# Substitutions in a minibinder against a Sarcoptiformes OB domain-containing protein

The target is an OB domain-containing protein from Sarcoptiformes.

Target sequence: MDQSVTQIRDLKHGLKGVNLIAIVLEVGRPNITKEDHEIRTCKIADRSGSINICVWDEPGLHLQPGDICRIVKGYTSLWKGCLTVYTGKVGKIQKIGDYCLVFSEVPNMSDINPEFPQQIPNK

Starting binder sequence: GREEQLREVRLQLRILRNHIKNLRDLRAEIREGVARGLENSPRVRRLRRLYRKHRRRFRRLRARFLRRLREYGMSAEAIERLRRLVQ

Computed backbone of the complex, before any changes:
Amino acid sequence: MDQSVTQIRDLKHGLKGVNLIAIVLEVGRPNITKEDHEIRTCKIADRSGSINICVWDEPGLHLQPGDICRIVKGYTSLWKGCLTVYTGKVGKIQKIGDYCLVFSEVPNMSDINPEFPQQIPNK
Amino acid sequence: GREEQLREVRLQLRILRNHIKNLRDLRAEIREGVARGLENSPRVRRLRRLYRKHRRRFRRLRARFLRRLREYGMSAEAIERLRRLVQ
């Protein structure tokens, strides 16, 4: 009970110690950093909405759409102006089930928000 | 109600099709490694194991999806149309 779960719609940037239960909707292709780390942007959802999560290295290899996961000690930040969840060094993502989670794609908390600074890569 | 059932079907269809896309991407990555002569490399071996794992999971999810359509009383024709979309 004391590992309180935050609803995705209530997430704001700059939060720490975030705990979520969500279903994976999308798993992106890995991007490789200069240090050979694989980073995947995935979309997750709960009953209240959806959000992007950035997953590093091996945990991302095992994620599939339809996985129900617990995020433990995550944090939120902006990625190119879009609200994003991260696990970092101390957080983790744990598969706890599949299929049987009621979820909503709306609101997408990672949609462009005019109130956030926009960082669009220069072409 | 029927409206809620149809919403669930659309969302699960999206999940299954995203899974198919990821399987295709994995397969393409494996094929690229084989074309480069790396078929016995640790990376290609890991990708093949990962592909088999994810394909087994996909088959289970698809089977559950199709059973749910029958439980909702969808016609055989509607079920067949949806089955083709997740083939």

All structures here are modeled, and the effects on binding are predictions that have not been tested experimentally.

## Trial 1: L11Y and D25N

Both substitutions fall in the binder's first helix, where L11 rests against target F103 and E105, and D25 forms a salt bridge with target R29. With L11Y and D25N, the predicted association deteriorates relative to the starting design, our baseline. The variant cannot be placed reliably, so crowding by tyrosine and loss of the charge pair are only possible explanations.

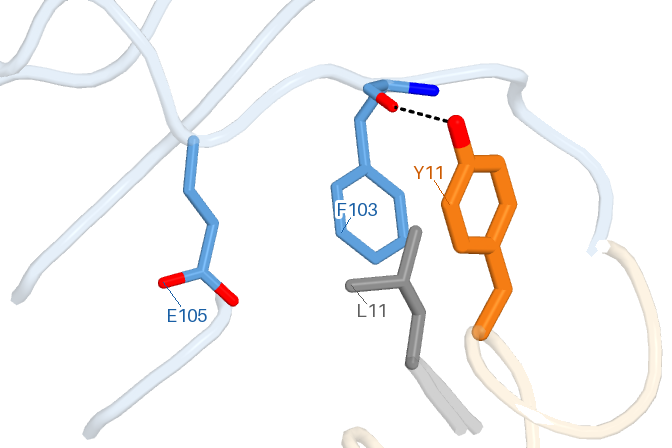
L11Y beside target F103 and E105, with the old side chain in gray, the new one in orange and target residues in blue. Throughout, dashed lines are the polar contacts of just the one model drawn; the text follows the consensus of the predictions, so the two can differ.

## Trial 2: I15V and D25A

Binder I15 sits against a hydrophobic patch of target L25, P65 and F103, while D25 pairs with target R29. I15V with D25A sends predicted binding far below the baseline. No dependable pose emerges. Valine removes a carbon and alanine removes the carboxylate, and either loss could matter.

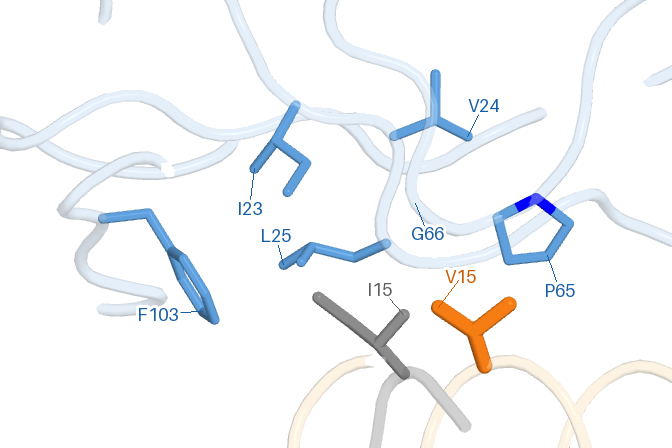
I15V among target I23, V24, L25, P65, G66 and F103.

## Trial 3: R14M and L61Q

Binder R14 makes a salt bridge with target E105, and binder L61, in the second helix, leans on target Y99. Our model estimates that R14M and L61Q diminish binding. The binder's position becomes uncertain, perhaps because a charge pair and a hydrophobic contact are given up together.

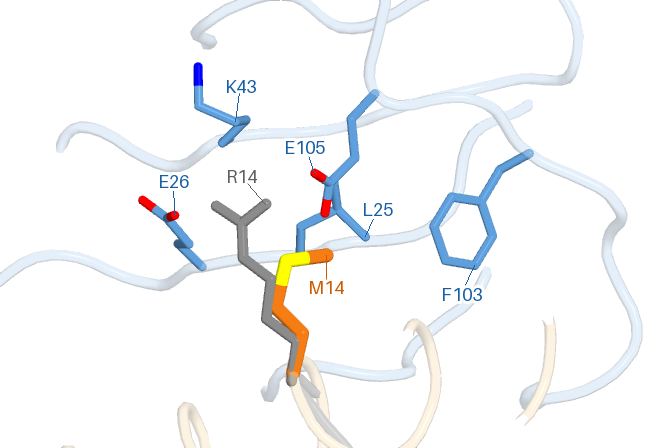
R14M overlaid on the baseline pose, near target L25, E26, K43, F103 and E105.

## Trial 4: I15F and N18Y

Binder I15 occupies the hydrophobic patch. A turn away, N18 hydrogen bonds to the backbone of target L25 and touches P65. The model suggests that I15F and N18Y leave affinity lower than before.

F15 reaches further, to target I23, G66 and Y99, while Y18 meets L25 and E26 and hydrogen bonds to E105. However, the backbone hydrogen bond disappears and the binder shifts, separating its L11 from target E105 and its Q12 from target Y99. The rings probably need more room than the original pose allows.

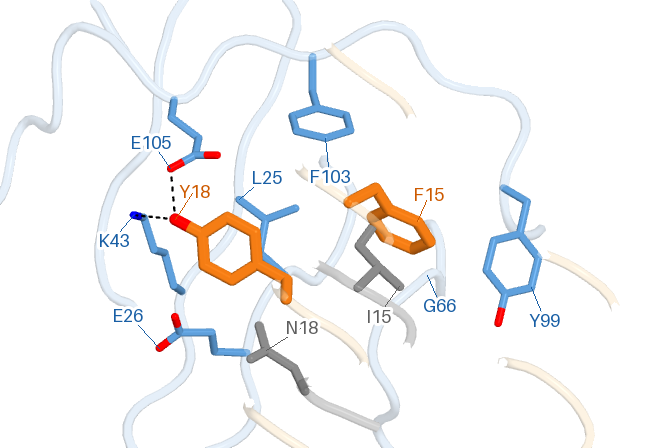
I15F and N18Y with target L25, E26, K43, G66, Y99, F103 and E105.

## Trial 5: L11K and R64N

Binder L11 contacts target F103 and E105, while R64 in the second helix lies against target Y99 and pairs with D98. With L11K and R64N, the modeled association weakens. There is no trustworthy pose to inspect. Lysine might in principle pair with E105, but any such benefit fails to show alongside the shorter, neutral N64.

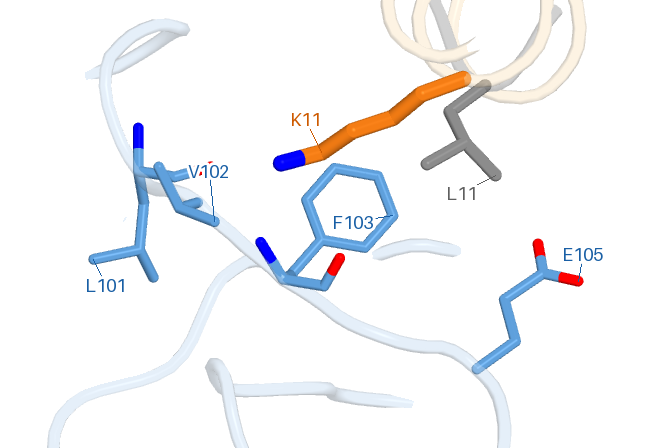
L11K overlaid on the baseline pose, near target L101, V102, F103 and E105.

## Trial 6: L11N and H19S

Binder L11 again starts against target F103 and E105, and binder H19 covers target Q64 and P65. For L11N with H19S, predicted binding is up, and this variant becomes the baseline.

N11 keeps the contact with F103 and adds a hydrogen bond to its backbone. S19 only grazes P65, while binder N18 now settles against target L25, and N22 against P65. A compact amide may suit the exposed backbone, and serine may let the helix sit closer, but the two effects cannot be separated.

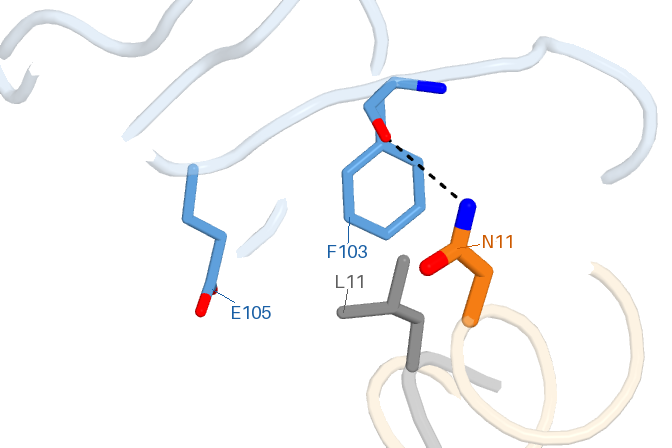
L11N beside target F103 and E105.

## Trial 7: I15V and R64M

In the new baseline, binder I15 touches target L25, P65, G66 and F103, and binder R64 rests on Y99. Our model estimates that I15V and R64M leave binding about the same, so neither is kept.

V15 retains only F103, and M64 still lies against Y99. Valine is thus tolerated in this setting, which casts suspicion on D25A in trial 2, although the background differs and methionine could be compensating.

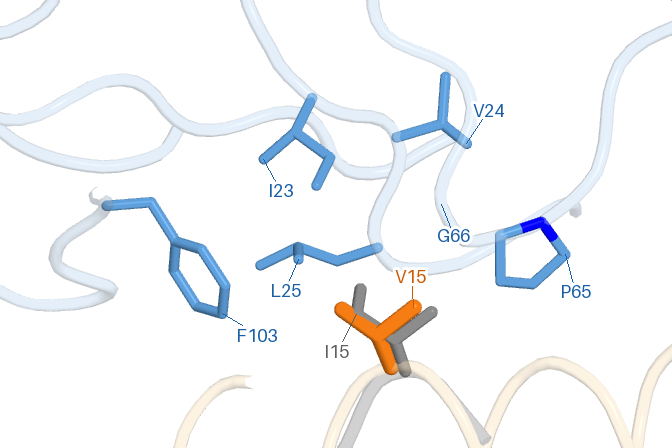
I15V among target I23, V24, L25, P65, G66 and F103.

## Trial 8: R14N and N18K

Binder R14 bridges target E26 and E105, despite lying near the positive K43. Binder N18 hydrogen bonds to the target's L25 backbone. The model suggests that R14N and N18K leave affinity much lower.

N14 manages a hydrogen bond to E105, and K18 takes over the salt bridge with E26, but the hold on L25 is gone. The new interactions seem a poor exchange for an arginine spanning both acids and an amide matched to the backbone.

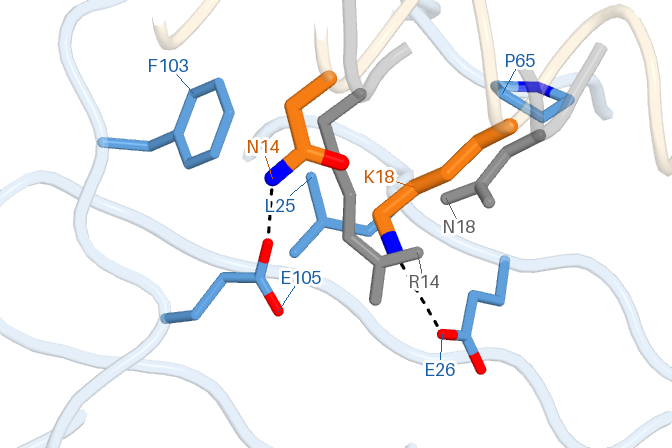
N18K and R14N with target L25, E26, P65, F103 and E105.

## Trial 9: A28E and L50E

Binder A28, in the first helix, has no persistent target contact, while L50 in the second leans on target L61. With A28E and L50E, the predicted association improves, and both enter the baseline.

E50 preserves the L61 contact and also lies against target H62, hydrogen bonding to it. E28 just brushes target R29. Glutamate plausibly suits position 50 because its methylenes cover the leucine while its tip reaches the histidine, though added negative charge near R29 may also contribute.

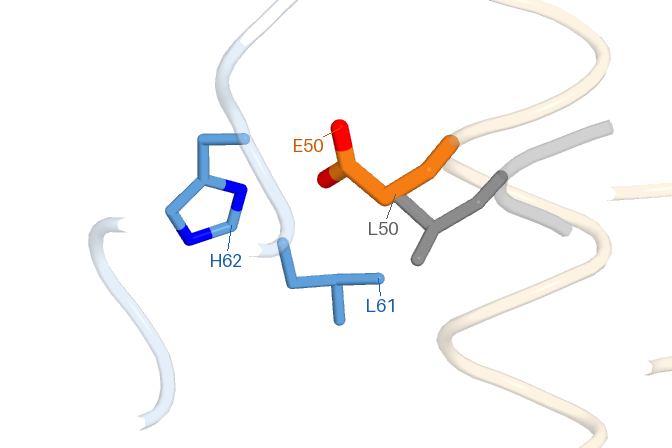
L50E beside target L61 and H62.

## Trial 10: S19L and E50I

Binder S19 scarcely reaches target P65, and E50 engages target L61 and H62. S19L with E50I brings predicted binding down from the baseline.

L19 gains contact with target Q64 and P65, but I50 keeps only L61, and binder E29 leaves target P30. Extra hydrophobic surface apparently does not make up for the lost H62 interaction.

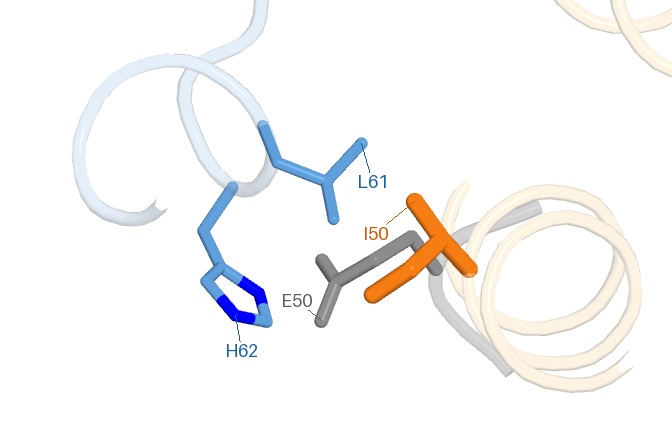
E50I beside target L61 and H62.

## Trial 11: I15L and D25E

Binder I15 now nestles against target I23, L25, G66 and F103, while D25 lies against target R29 in a salt bridge. Our model estimates that I15L and D25E sharply diminish binding. The complex is too uncertain to interpret. Both substitutions preserve chemical character, so altered branching or reach is the likelier cause.

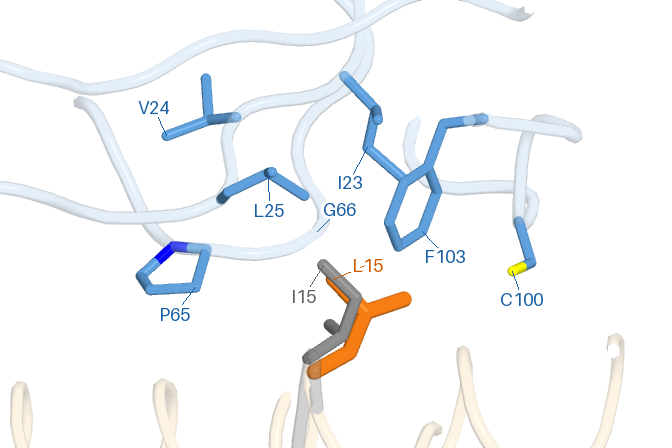
I15L overlaid on the baseline pose, among target I23, V24, L25, P65, G66, C100 and F103.

## Trial 12: S19V and D25E

Binder S19 is at the fringe of target P65, and D25 is paired with target R29. The model suggests that S19V and D25E lower affinity.

V19 meets P65 more fully, but E25 keeps only a glancing contact with R29. Binder N18 and E29 lose their packing against target L25 and P30, respectively, although binder R64 gains a hydrogen bond to the target's D98 backbone. The longer acid may fit poorly, or valine may nudge the helix away.

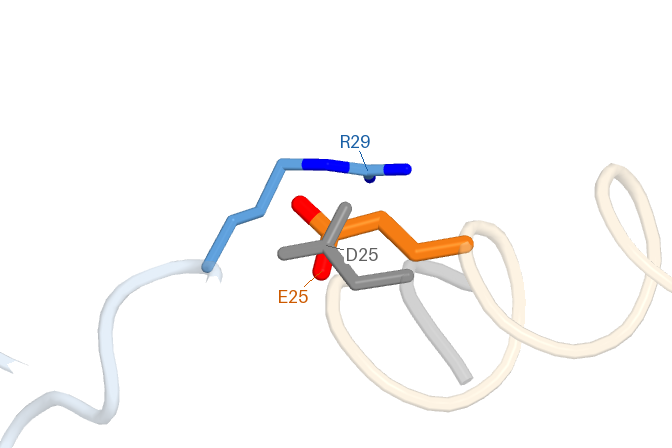
D25E beside target R29.

## Trial 13: L23F and E28Q

Binder L23 makes no lasting contact with the target, and E28 only skims target R29. With L23F and E28Q, the predicted association deteriorates badly, and no credible pose is found. The baseline contacts do not explain so large an effect. Phenylalanine might disturb the binder's own packing, or the lost charge might matter at a distance.

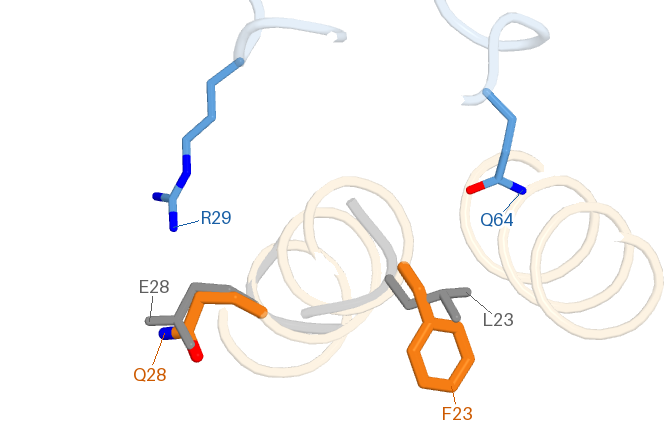
L23F and E28Q overlaid on the baseline pose, near target R29 and Q64.

## Trial 14: R43Y and R68G

In the binder's second helix, R43 pairs with target E38 while sitting near the positive R40, and R68 lightly touches target Y99. R43Y with R68G puts predicted binding far below the baseline.

Neither new residue holds a target contact. Binder R46 also loses target L61, and E50 loses its packing against H62. Removing the salt bridge may loosen this end of the interface, and glycine could destabilize the helix.

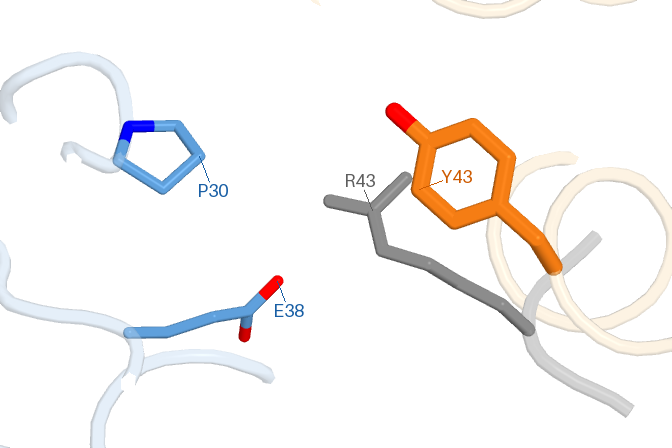
R43Y near target P30 and E38.

## Trial 15: E28D and E50D

Binder E28 lies at the edge of target R29, and E50 contacts target L61 and hydrogen bonds to H62. Our model estimates that E28D and E50D greatly diminish binding.

D28 actually forms a salt bridge with R29, but D50 hardly reaches L61 or H62, and binder R60 loses its salt bridge to target D98. Since charge is unchanged, length at position 50 is a likely factor, as is aspartate's poorer fit to helices.

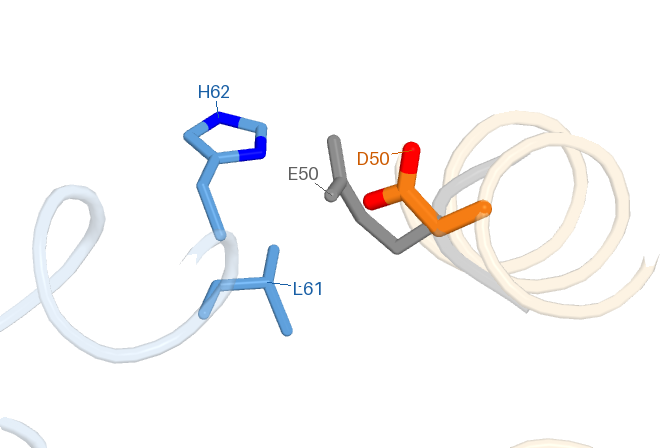
E50D beside target L61 and H62.

## Trial 16: E28M and R57G

Binder E28 has only its marginal contact with target R29. R57, in the second helix, lies against target Q64, G66 and D98, hydrogen bonds to the P65 backbone and pairs with D67. The model suggests that E28M and R57G leave affinity far lower, with no well-defined binding position. Stripping out the arginine's network is the natural suspect, though E28M may share the blame.

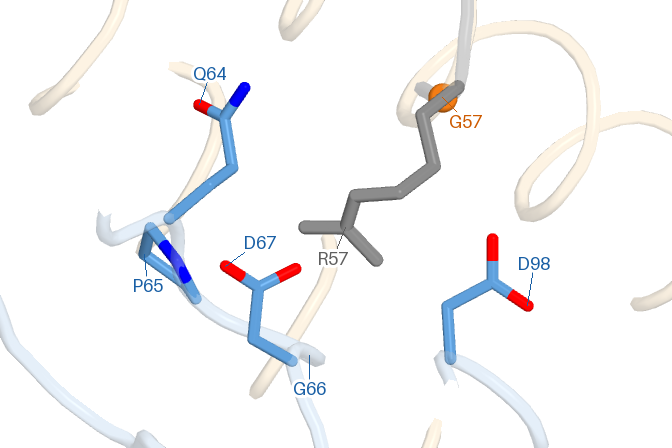
R57G overlaid on the baseline pose, near target Q64, P65, G66, D67 and D98.

## Trial 17: S19V and E50K

Binder S19 grazes target P65, while E50 holds target L61 and H62. With S19V and E50K, the modeled association weakens severely.

V19 rests on P65, but K50 abandons both partners and brings its positive charge near target R40. Binder R43 also loses its salt bridge to target E38, and binder D25 and E29 lose packing against target R29 and P30. Repulsion, on top of the missing H62 bond, could account for this spreading disruption.

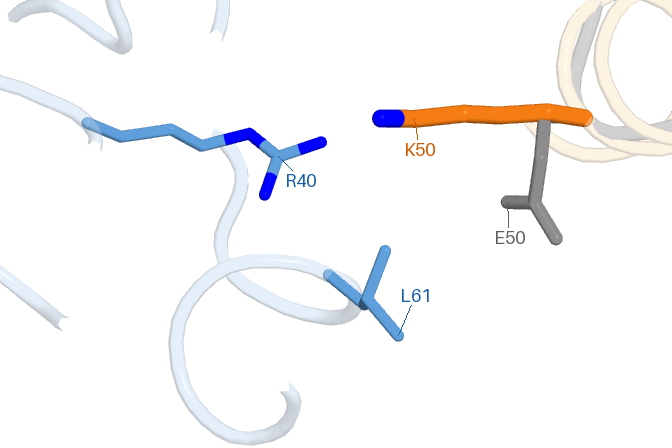
E50K near target R40 and L61, with the baseline binder overlaid on the new pose.

## Trial 18: E29M and R46Q

Binder E29, in the first helix, lies against target P30, and R46, in the second, against target L61. For E29M with R46Q, predicted binding is up, and both are carried forward.

M29 and Q46 keep the same partners, and binder D25 even loses its salt bridge with target R29, so the contacts do not explain the gain. Uncharged side chains may simply be less costly to bury against proline and leucine.

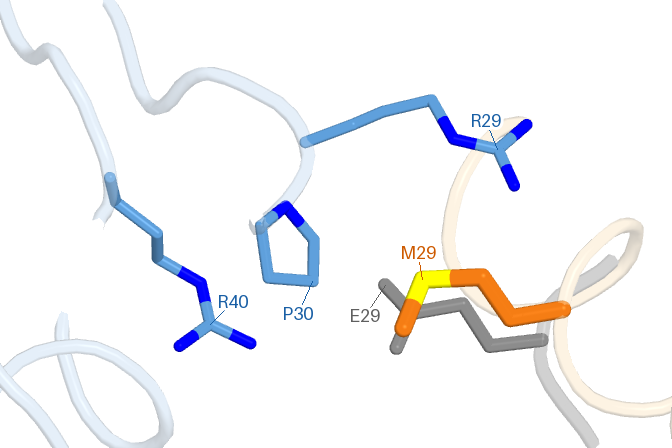
E29M near target R29, P30 and R40.

## The best design

The variant from trial 18 is the best overall, carrying L11N, H19S, A28E, E29M, R46Q and L50E. Its interface is modeled with confidence, and its predicted binding is far better than the starting design's.

Final binder sequence: GREEQLREVRNQLRILRNSIKNLRDLREMIREGVARGLENSPRVRQLRREYRKHRRRFRRLRARFLRRLREYGMSAEAIERLRRLVQ

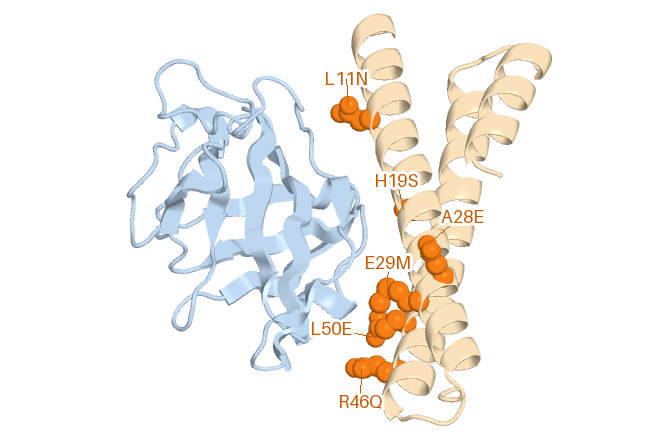
The final complex, with the target in pale blue, the binder in pale orange and side chains that differ from the start as orange spheres.

## What this target wants from a binder

Because substitutions came in pairs, preferences at single positions remain inferences. Along the binder's first helix, the predictions favor a medium, beta-branched hydrophobe at 15 against target L25, P65 and F103. Around it belong asparagines at 11 and 18, bonding to the target's F103 and L25 backbone, and arginine at 14 for target E26 and E105. They also favor a small residue at 19, methionine at 29 against target P30, and acids around target R29. In the final model, binder E28 and E32 pair with that arginine while D25 lies against it.

Along the second helix, the predictions favor arginine at 43 for target E38, glutamine at 46 against target L61, and glutamate at 50 to reach both L61 and H62. Arginine at 57 appears to anchor the target's Q64 to D67 segment, with binder H54 also resting on Q64.

The modeled results argue against aromatic bulk at 15 and 18 together, a shortened, hydrophobic or positive residue at 50, and glycine in the second helix. Even conservative replacements of binder D25 deserve caution. New contacts are not enough when they come at the expense of backbone hydrogen bonds or well-placed charge pairs.